Designing a minibinder against a Micromonosporaceae membrane protein

The target is a membrane protein from Micromonosporaceae, possibly a single domain of it.

Target sequence: MKRSLASIALMGATVMLMSACQKTATGPLETRYELTGDAQATVTPSITSVDDSGEPRTVTEEKANVPWSQLLVINQGETVLEATPSKGALACRIVVEKKEVAKVTGASGQKVTCKAGVGE

Starting binder sequence: QARWTIRELDRPGRDEDAPALYEIRSPRGRIAYFNISRRQGEALYDLLRDPEEARELRERTAPATTDAEEWRAFIEFFREYWRRVEEARRQ

Backbone model:
């Protein structure tokens, strides 16, 4: 009856936890961007990311249907999703590694802006 | 035979640590964009060209039943690969 050997397995888990606690290290992170709203609306989504070098990069789509989503993989820094609906109210979301880190619901016809830090 | 592919779309800076934009295509034709450093992009090119690494990538991503699961497996594998690259550079 030696449950002390289960401690060895726990030490392995501790090593995993130490690695997870080092989130300051760079690594590409799954960043998902979503827009929801009126099913008849179109949007002009714009995603801007600023990395540790301070240089912004913007990805835009001229006209898209709602619902809309995009996957971007980025290291760390700040990210912004902006969009204006052709009609109705629009909501934006940013999800980093399965965690919702930003959500905004706008007034009818108004631009929405979701901002989040990634990899902090 | 469908495979993971990569294409560099844009490179605004000259610094190898500056971000560049890459298009990654899954074997099923789904596309995601990687806004990552040029060094990381080159590591992705190396990963996909290395027969052993490409095989392991396919094995890690094959069980996925959704696009989201497939991309997560890809990203996790690349994160592990990148960590190995960084460790090797410290030697």
């Amino acid at each position: 009856m030696k449950r002390s050997l289960a401690s060895i397995a726990l030490m392995g888990a501790t090593v995993m936890l130490m690695s997870a606690c080092q989130k300051t290290a760079t690594g590409p992170l799954e960043t998902r961007y979503e827009l929801t709203g009126d099913a008849q609306a179109t949007v002009t989504p714009s995603i801007t990311s600023v990395d540790d070098s301070g240089e912004p990069r913007t990805v835009t789509e001229e006209k898209a249907n709602v619902p809309w989503s995009q996957l971007l993989v980025i290291n760390q820094g700040e990210t912004v999703l902006e969009a204006t609906p052709s009609k109705g109210a629009l909501a934006c979301r940013i999800v980093v590694e399965k965690k919702e880190v930003a959500k905004v619901t706008g007034a009818s016809g108004q631009k929405v802006t979701c901002k989040a830090g990634v990899g902090e | 035979q469908a495979r993971w592919t990569i294409r560099e779309l844009d490179r605004p800076g000259r610094d190898e640590d500056a971000p560049a934009l890459y298009e990654i295509r899954s074997p099923r034709g789904r596309i995601a964009y990687f806004n990552i450093s040029r060094r990381q992009g080159e590591a992705l090119y190396d990963l996909l060209r290395d027969p052993e690494e490409a095989r392991e990538l396919r094995e890690r991503t094959a069980p996925a039943t959704t696009d989201a699961e497939e991309w997560r497996a890809f990203i996790e594998f690349f994160r592990e690969y990148w960590r190995r690259v960084e460790e090797a550079r410290r030697q």

All structures and effects on binding described here are computed predictions, not measurements.

1. Asp17Gly lowers computed binding relative to the starting design, which remains the current lead. Neither residue touches the target steadily from this binder loop. Yet nearby Asp10 and Pro12 lose their contacts with target Arg57, and binder Arg72 loses its salt bridge to target Glu30. Glycine may loosen the loop, which would suggest that even a noncontacting residue helps position its neighbors.

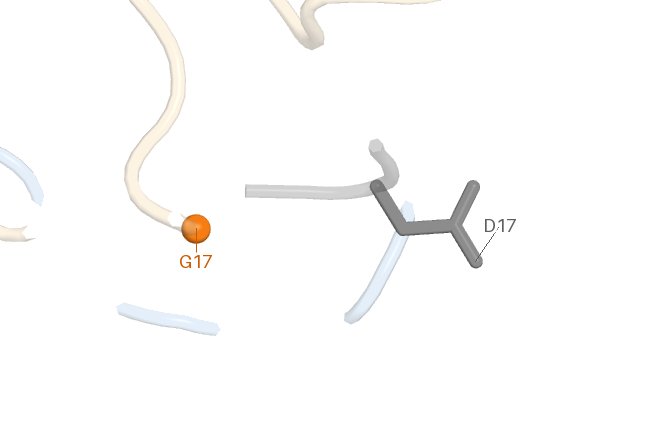
Asp17Gly, with the old binder laid onto the new pose, the old side chain gray and the new residue orange; target residues, blue in the close-ups, are too distant to be drawn here. In every panel, a dashed line is a polar contact in that particular model; the text counts only contacts that most of the models share.

2. Pro12Ala leaves computed binding essentially unchanged and is not kept. The binder's loop proline rests against target Arg57, whereas the smaller alanine only grazes it. Elsewhere, binder Arg72 comes near the like-charged target Arg32. The proline's contact appears to be dispensable.

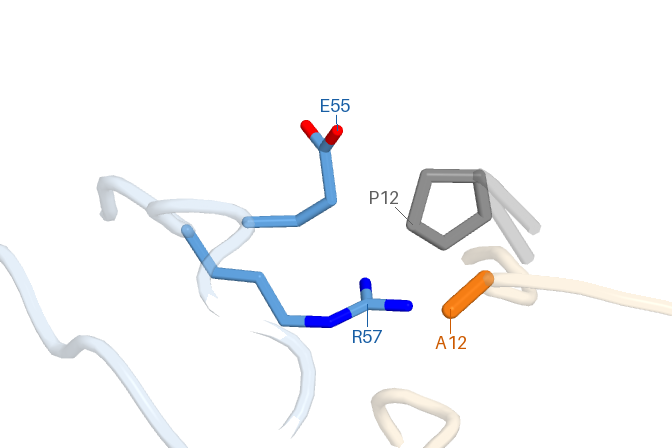
Pro12Ala beside target Glu55 and Arg57.

3. With Pro19Arg, the candidate is predicted to bind about as tightly as the current lead, which stands. In the binder's second strand, proline lies against target Asp51. Arginine adds a salt bridge to it, touches target Arg57, and hydrogen bonds to the target's Ser49 side chain and Ser49 and Glu55 backbone, while binder Pro12 leaves Arg57. The cost of desolvating and ordering a long, charged side chain beside another arginine may cancel these gains.

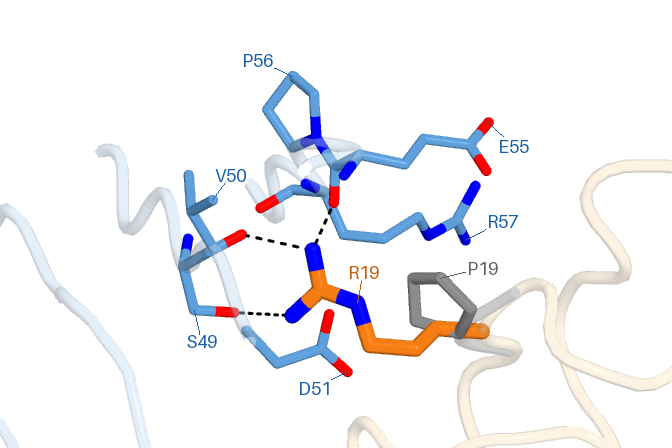
Pro19Arg with target Ser49, Asp51, Glu55 and Arg57, the old binder laid onto the new pose.

4. Phe34Asp is computed to be strongly unfavorable and is discarded. Phe34 sits in the binder's third strand and covers target Val73, between residues whose backbones hydrogen bond to that valine. With aspartate, the model finds no reliable placement for the binder. A short, charged group is probably a poor substitute for an aromatic ring on this nonpolar surface.

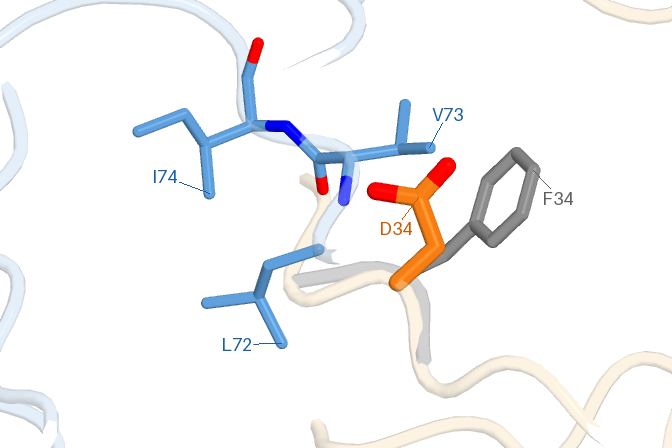
Phe34Asp near target Leu72, Val73 and Ile74, the variant laid onto the earlier design's pose.

5. Gln40Ile/Arg79His sends computed binding sharply down, and both mutations are dropped. In the current lead, Gln40 of the first helix hydrogen bonds to target Asn75. Arg79 of the third helix lies against target Gly27 and Pro28, hydrogen bonds to the Pro28 backbone and forms a salt bridge with target Glu97. Isoleucine has no polar side chain, and histidine lacks arginine's reach and dependable charge. The candidate's pose is uncertain, and the loss cannot be assigned to either mutation.

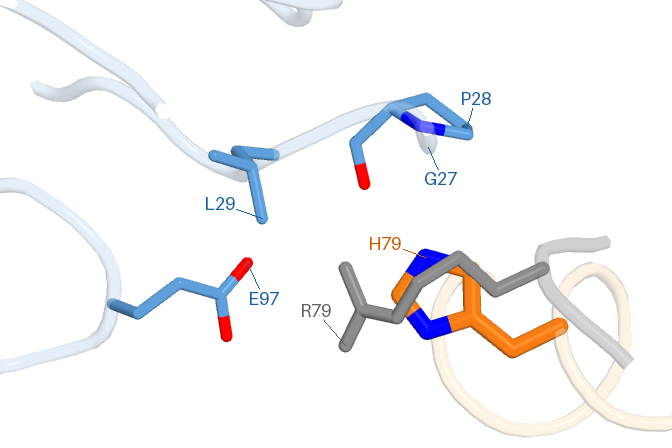
Arg79His near target Gly27, Pro28, Leu29 and Glu97, the variant laid onto the earlier design's pose.

6. The Tyr33Glu/Phe34Met candidate is predicted to bind much more weakly and is set aside. Binder Tyr33 normally lies against target Gln70 and pairs its backbone with target Val73, which Phe34 covers. No dependable binding arrangement emerges once both rings are gone. Glutamate also favors strands less than tyrosine does, but the separate effects are unresolved.

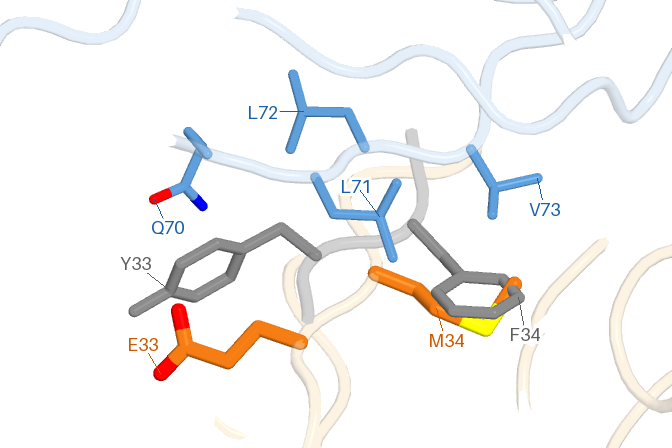
Tyr33Glu/Phe34Met opposite target Gln70, Leu71, Leu72 and Val73.

7. For Phe34Leu, computed binding falls steeply, so phenylalanine stays. Leucine preserves the nonpolar character facing target Val73, yet the model again cannot place the binder with confidence. Hydrophobicity alone is evidently insufficient. The ring's size and flat shape may be needed to cover the valine, to support the binder's own fold, or both.

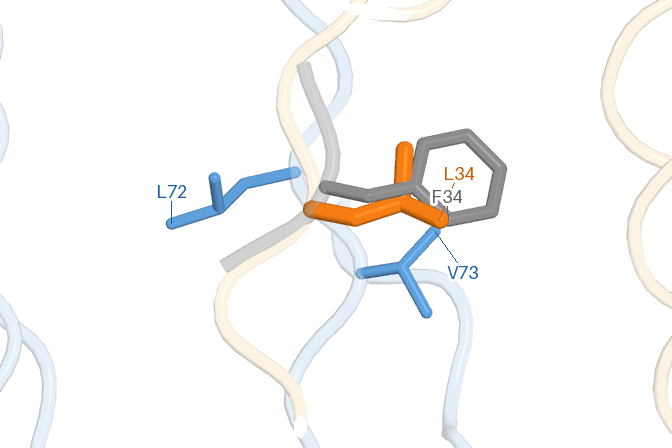
Phe34Leu facing target Leu72 and Val73.

8. Trp4Phe/Ser37Thr is computed to be favorable, and this candidate becomes the current lead. Binder position 4, in a loop, makes no lasting target contact with either ring. Position 37, in the third strand, only brushes target Asn75 before and after. These contacts do not explain the gain. Threonine's preference for strands could contribute, but neither mutation is tested alone.

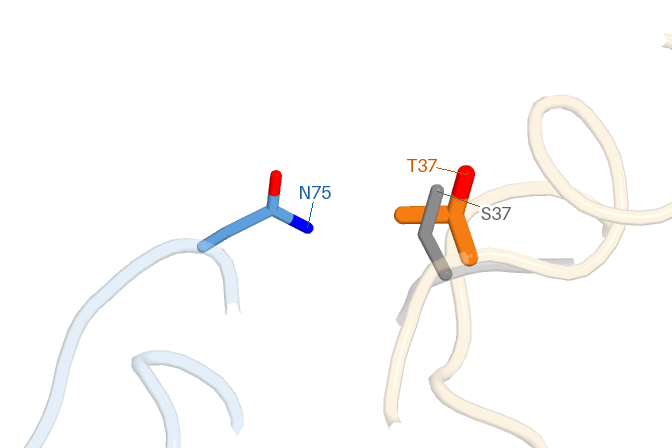
Ser37Thr next to target Asn75.

9. Computed binding goes down with Ala32Val, and alanine is retained. Both side chains meet target Leu71 from the binder's third strand. With valine, however, neighboring Tyr33 loses its contact with target Gln70 and its backbone hydrogen bond to Leu71, and binder Arg79 no longer rests on target Pro28. The branched side chain probably holds the paired strands too far apart.

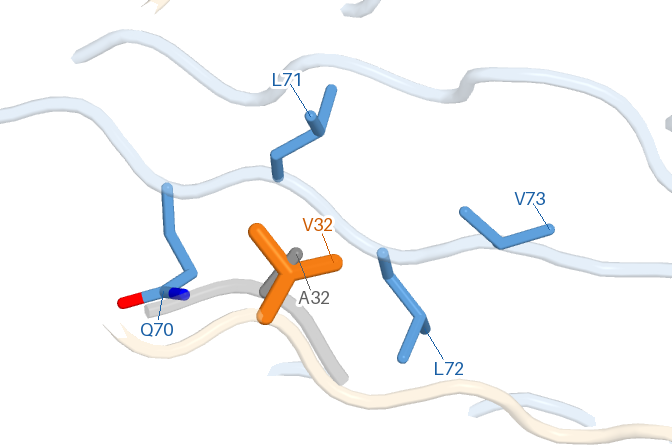
Ala32Val opposite target Gln70, Leu71, Leu72 and Val73.

10. Tyr33Phe/Phe34Gln is predicted to weaken binding greatly and is not adopted. In the current lead, Tyr33 contacts target Val59, Gln70 and Leu72 and shares backbone hydrogen bonds with target Leu71 and Val73. The candidate removes its hydroxyl and puts a polar amide at position 34, leaving no trustworthy pose. The earlier single mutations make the loss of Phe34 a sufficient explanation, so little can be concluded about the hydroxyl.

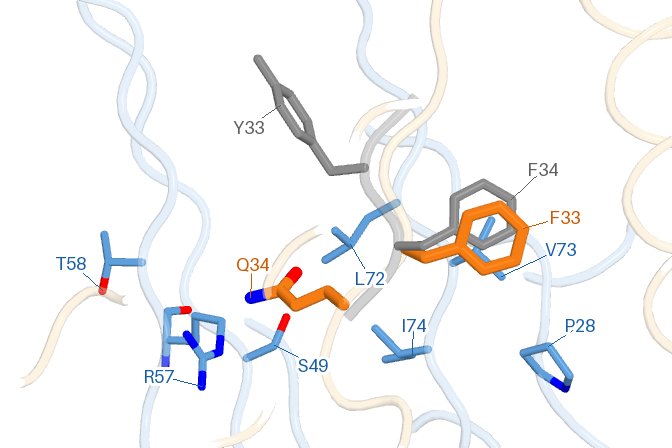
Tyr33Phe/Phe34Gln with target residues including Arg57, Leu72, Val73 and Ile74, the variant laid onto the earlier design's pose.

11. Ile36Leu gives weaker predicted binding, and the current lead is unchanged. From the third strand, isoleucine lightly touches target Pro28, Val73 and Asn75, whereas leucine misses Val73. Binder Asn35 also loses its hydrogen bond to target Arg57, although binder Pro19 gains contact with that arginine. Isoleucine, branched close to the backbone, may be better at keeping this strand in shape.

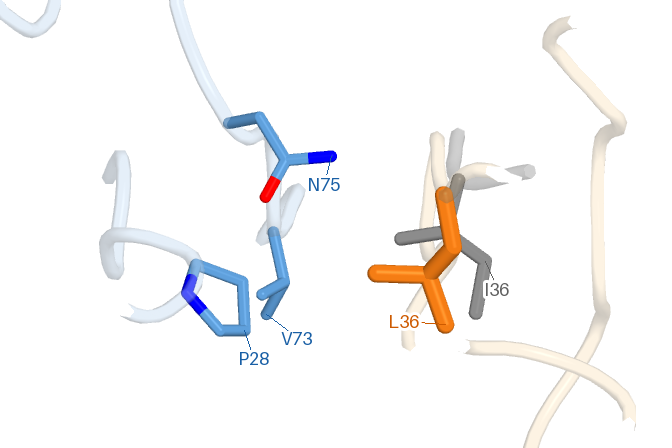
Ile36Leu among target Pro28, Val73 and Asn75.

12. Computed binding goes up with Asn35His, which is carried forward into the current lead. Histidine preserves this third-strand position's backbone pairing with target Val73. It trades asparagine's hydrogen bond to target Arg57 for one to target Ser49, and its ring lies against both residues. Binder Asp10 also settles against Arg57. A flat, polar ring seems to suit this site because it offers packing surface and hydrogen bonding together.

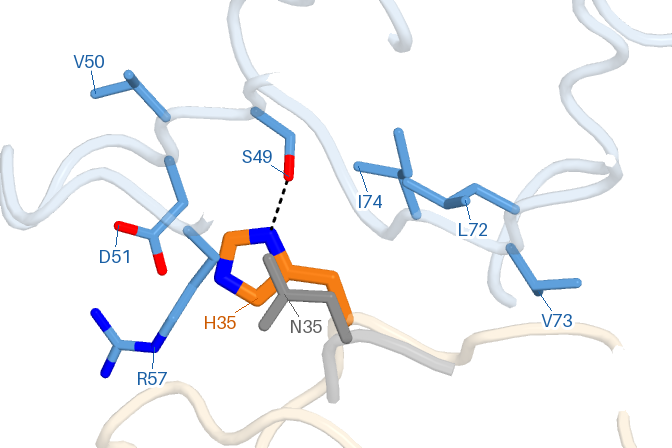
Asn35His with target Ser49, Asp51, Arg57 and Leu72 to Ile74.

13. His35Asn/Arg79Asp causes a large drop in computed binding, and neither mutation is kept. Restoring asparagine gives up the contacts with target Ser49. Aspartate at binder position 79 still touches target Pro28 but loses both the hydrogen bond to its backbone and the salt bridge to target Glu97. Undoing the previous gain probably accounts for part of the drop, and a negative charge facing Glu97 plausibly adds to it.

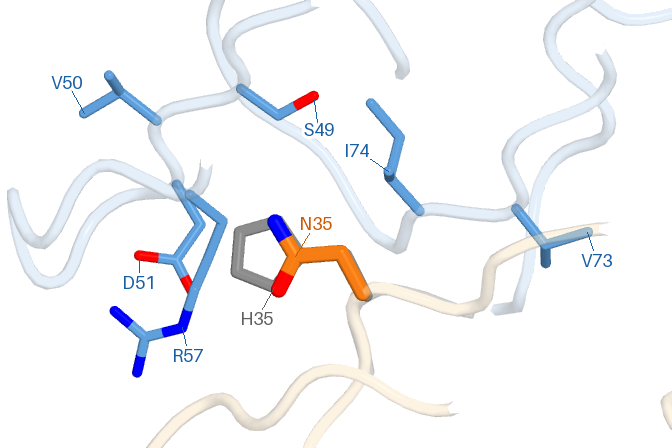
His35Asn with target Ser49, Asp51, Arg57, Val73 and Ile74.

14. The Glu86Phe candidate is predicted to bind more weakly and is passed over. Glutamate in the binder's third helix has no stable target partner, while phenylalanine reaches target Ala25. Meanwhile, binder His35 loses its hydrogen bond to target Ser49. The new peripheral contact may shift the binder at the expense of a more useful central one.

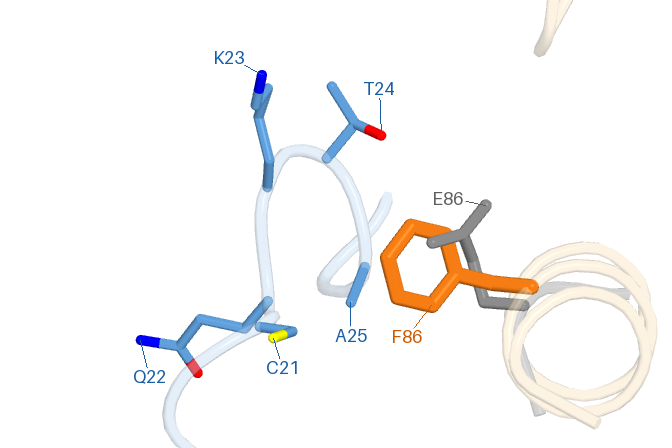
Glu86Phe near target Cys21 to Ala25, the old binder laid onto the new pose.

15. Pro12Tyr/Phe78Ile is computed to be unfavorable, leaving the current lead in place. Tyrosine maintains the loop's contact with target Arg57, but binder Asp10 loses its packing and salt bridge there, and binder Pro19 leaves target Asp51. In the third helix, isoleucine fails to reach target Pro28 as Phe78 does, and binder Trp82 takes up contact with it. Crowding in the loop or loss of the ring could each be responsible.

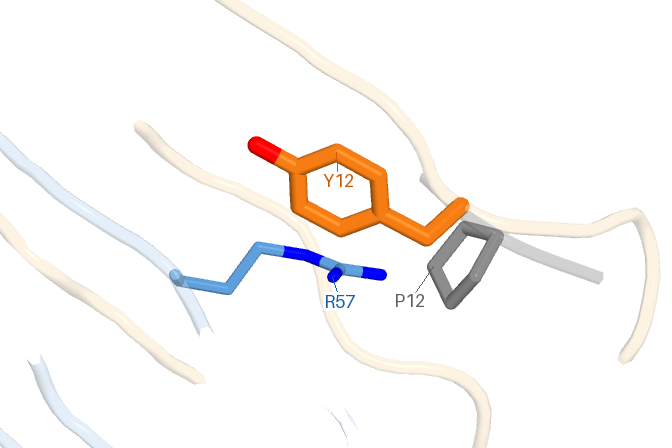
Pro12Tyr beside target Arg57.

16. Arg90Lys makes no appreciable difference to computed binding and is not retained. The mutation conserves a positive charge near the end of the third helix, where neither residue engages the target consistently. Binder Asp10 stops packing against target Arg57, apparently at little cost.

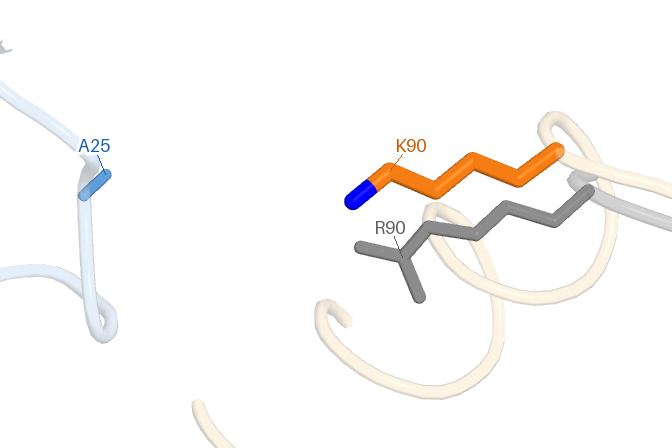
Arg90Lys near target Ala25.

17. With Pro19Ala, the candidate is predicted to bind more tightly and becomes the current lead. Alanine keeps the contact with target Asp51, and its backbone now hydrogen bonds to target Arg57. A small side chain without proline's constraint may let the second strand settle into this position. Arginine, which also removes the proline, brings much more bulk and does not form this bond.

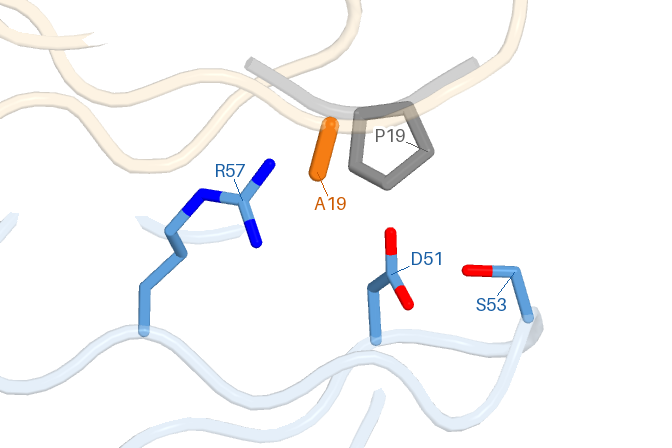
Pro19Ala with target Asp51, Ser53 and Arg57.

The best design overall carries Trp4Phe/Pro19Ala/Asn35His/Ser37Thr. It is predicted to bind much more tightly than the starting design, with a confidently modelled interface.

Final binder sequence: QARFTIRELDRPGRDEDAAALYEIRSPRGRIAYFHITRRQGEALYDLLRDPEEARELRERTAPATTDAEEWRAFIEFFREYWRRVEEARRQ

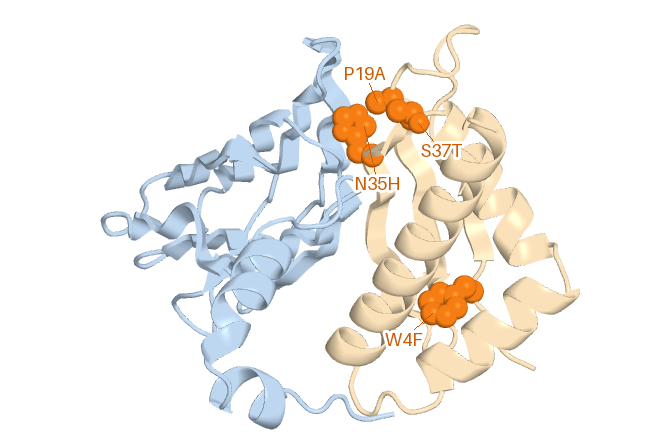
The whole final complex, with the target pale blue, the binder pale orange and side chains that differ from the start shown as orange spheres.

For this target, the predictions favor a binder strand whose backbone pairs with target Leu71 and Val73 through positions 33 and 35. Along it they favor small Ala32 against Leu71, aromatic Phe34 over Val73, polar His35 against Ser49 and Arg57, and isoleucine over leucine at position 36. Tyr33 spans target Val59, Gln70 and Leu72, though it is never changed alone. Beside target Asp51 and Arg57, alanine is preferred at binder position 19, with Asp10 supplying a complementary charge.

The third helix completes the modelled interface. Binder Trp71, Ile75 and Phe78 cover target Leu71, Val73 and Pro28, respectively, while binder Arg72 and Arg79 pair with target Glu30 and Glu97. Binder Gln40, in the first helix, hydrogen bonds to target Asn75. These positions, like the favorable Phe4/Thr37 pair, lack individual tests.

The predictions argue most strongly against replacing Phe34, and also disfavor valine at 32, glycine at 17, phenylalanine at 86 and, less directly, loss of Arg79. Added contacts do not by themselves raise computed binding. The changes most worth pursuing appear to be those that preserve the strand pairing and the polar network around target Ser49 and Arg57.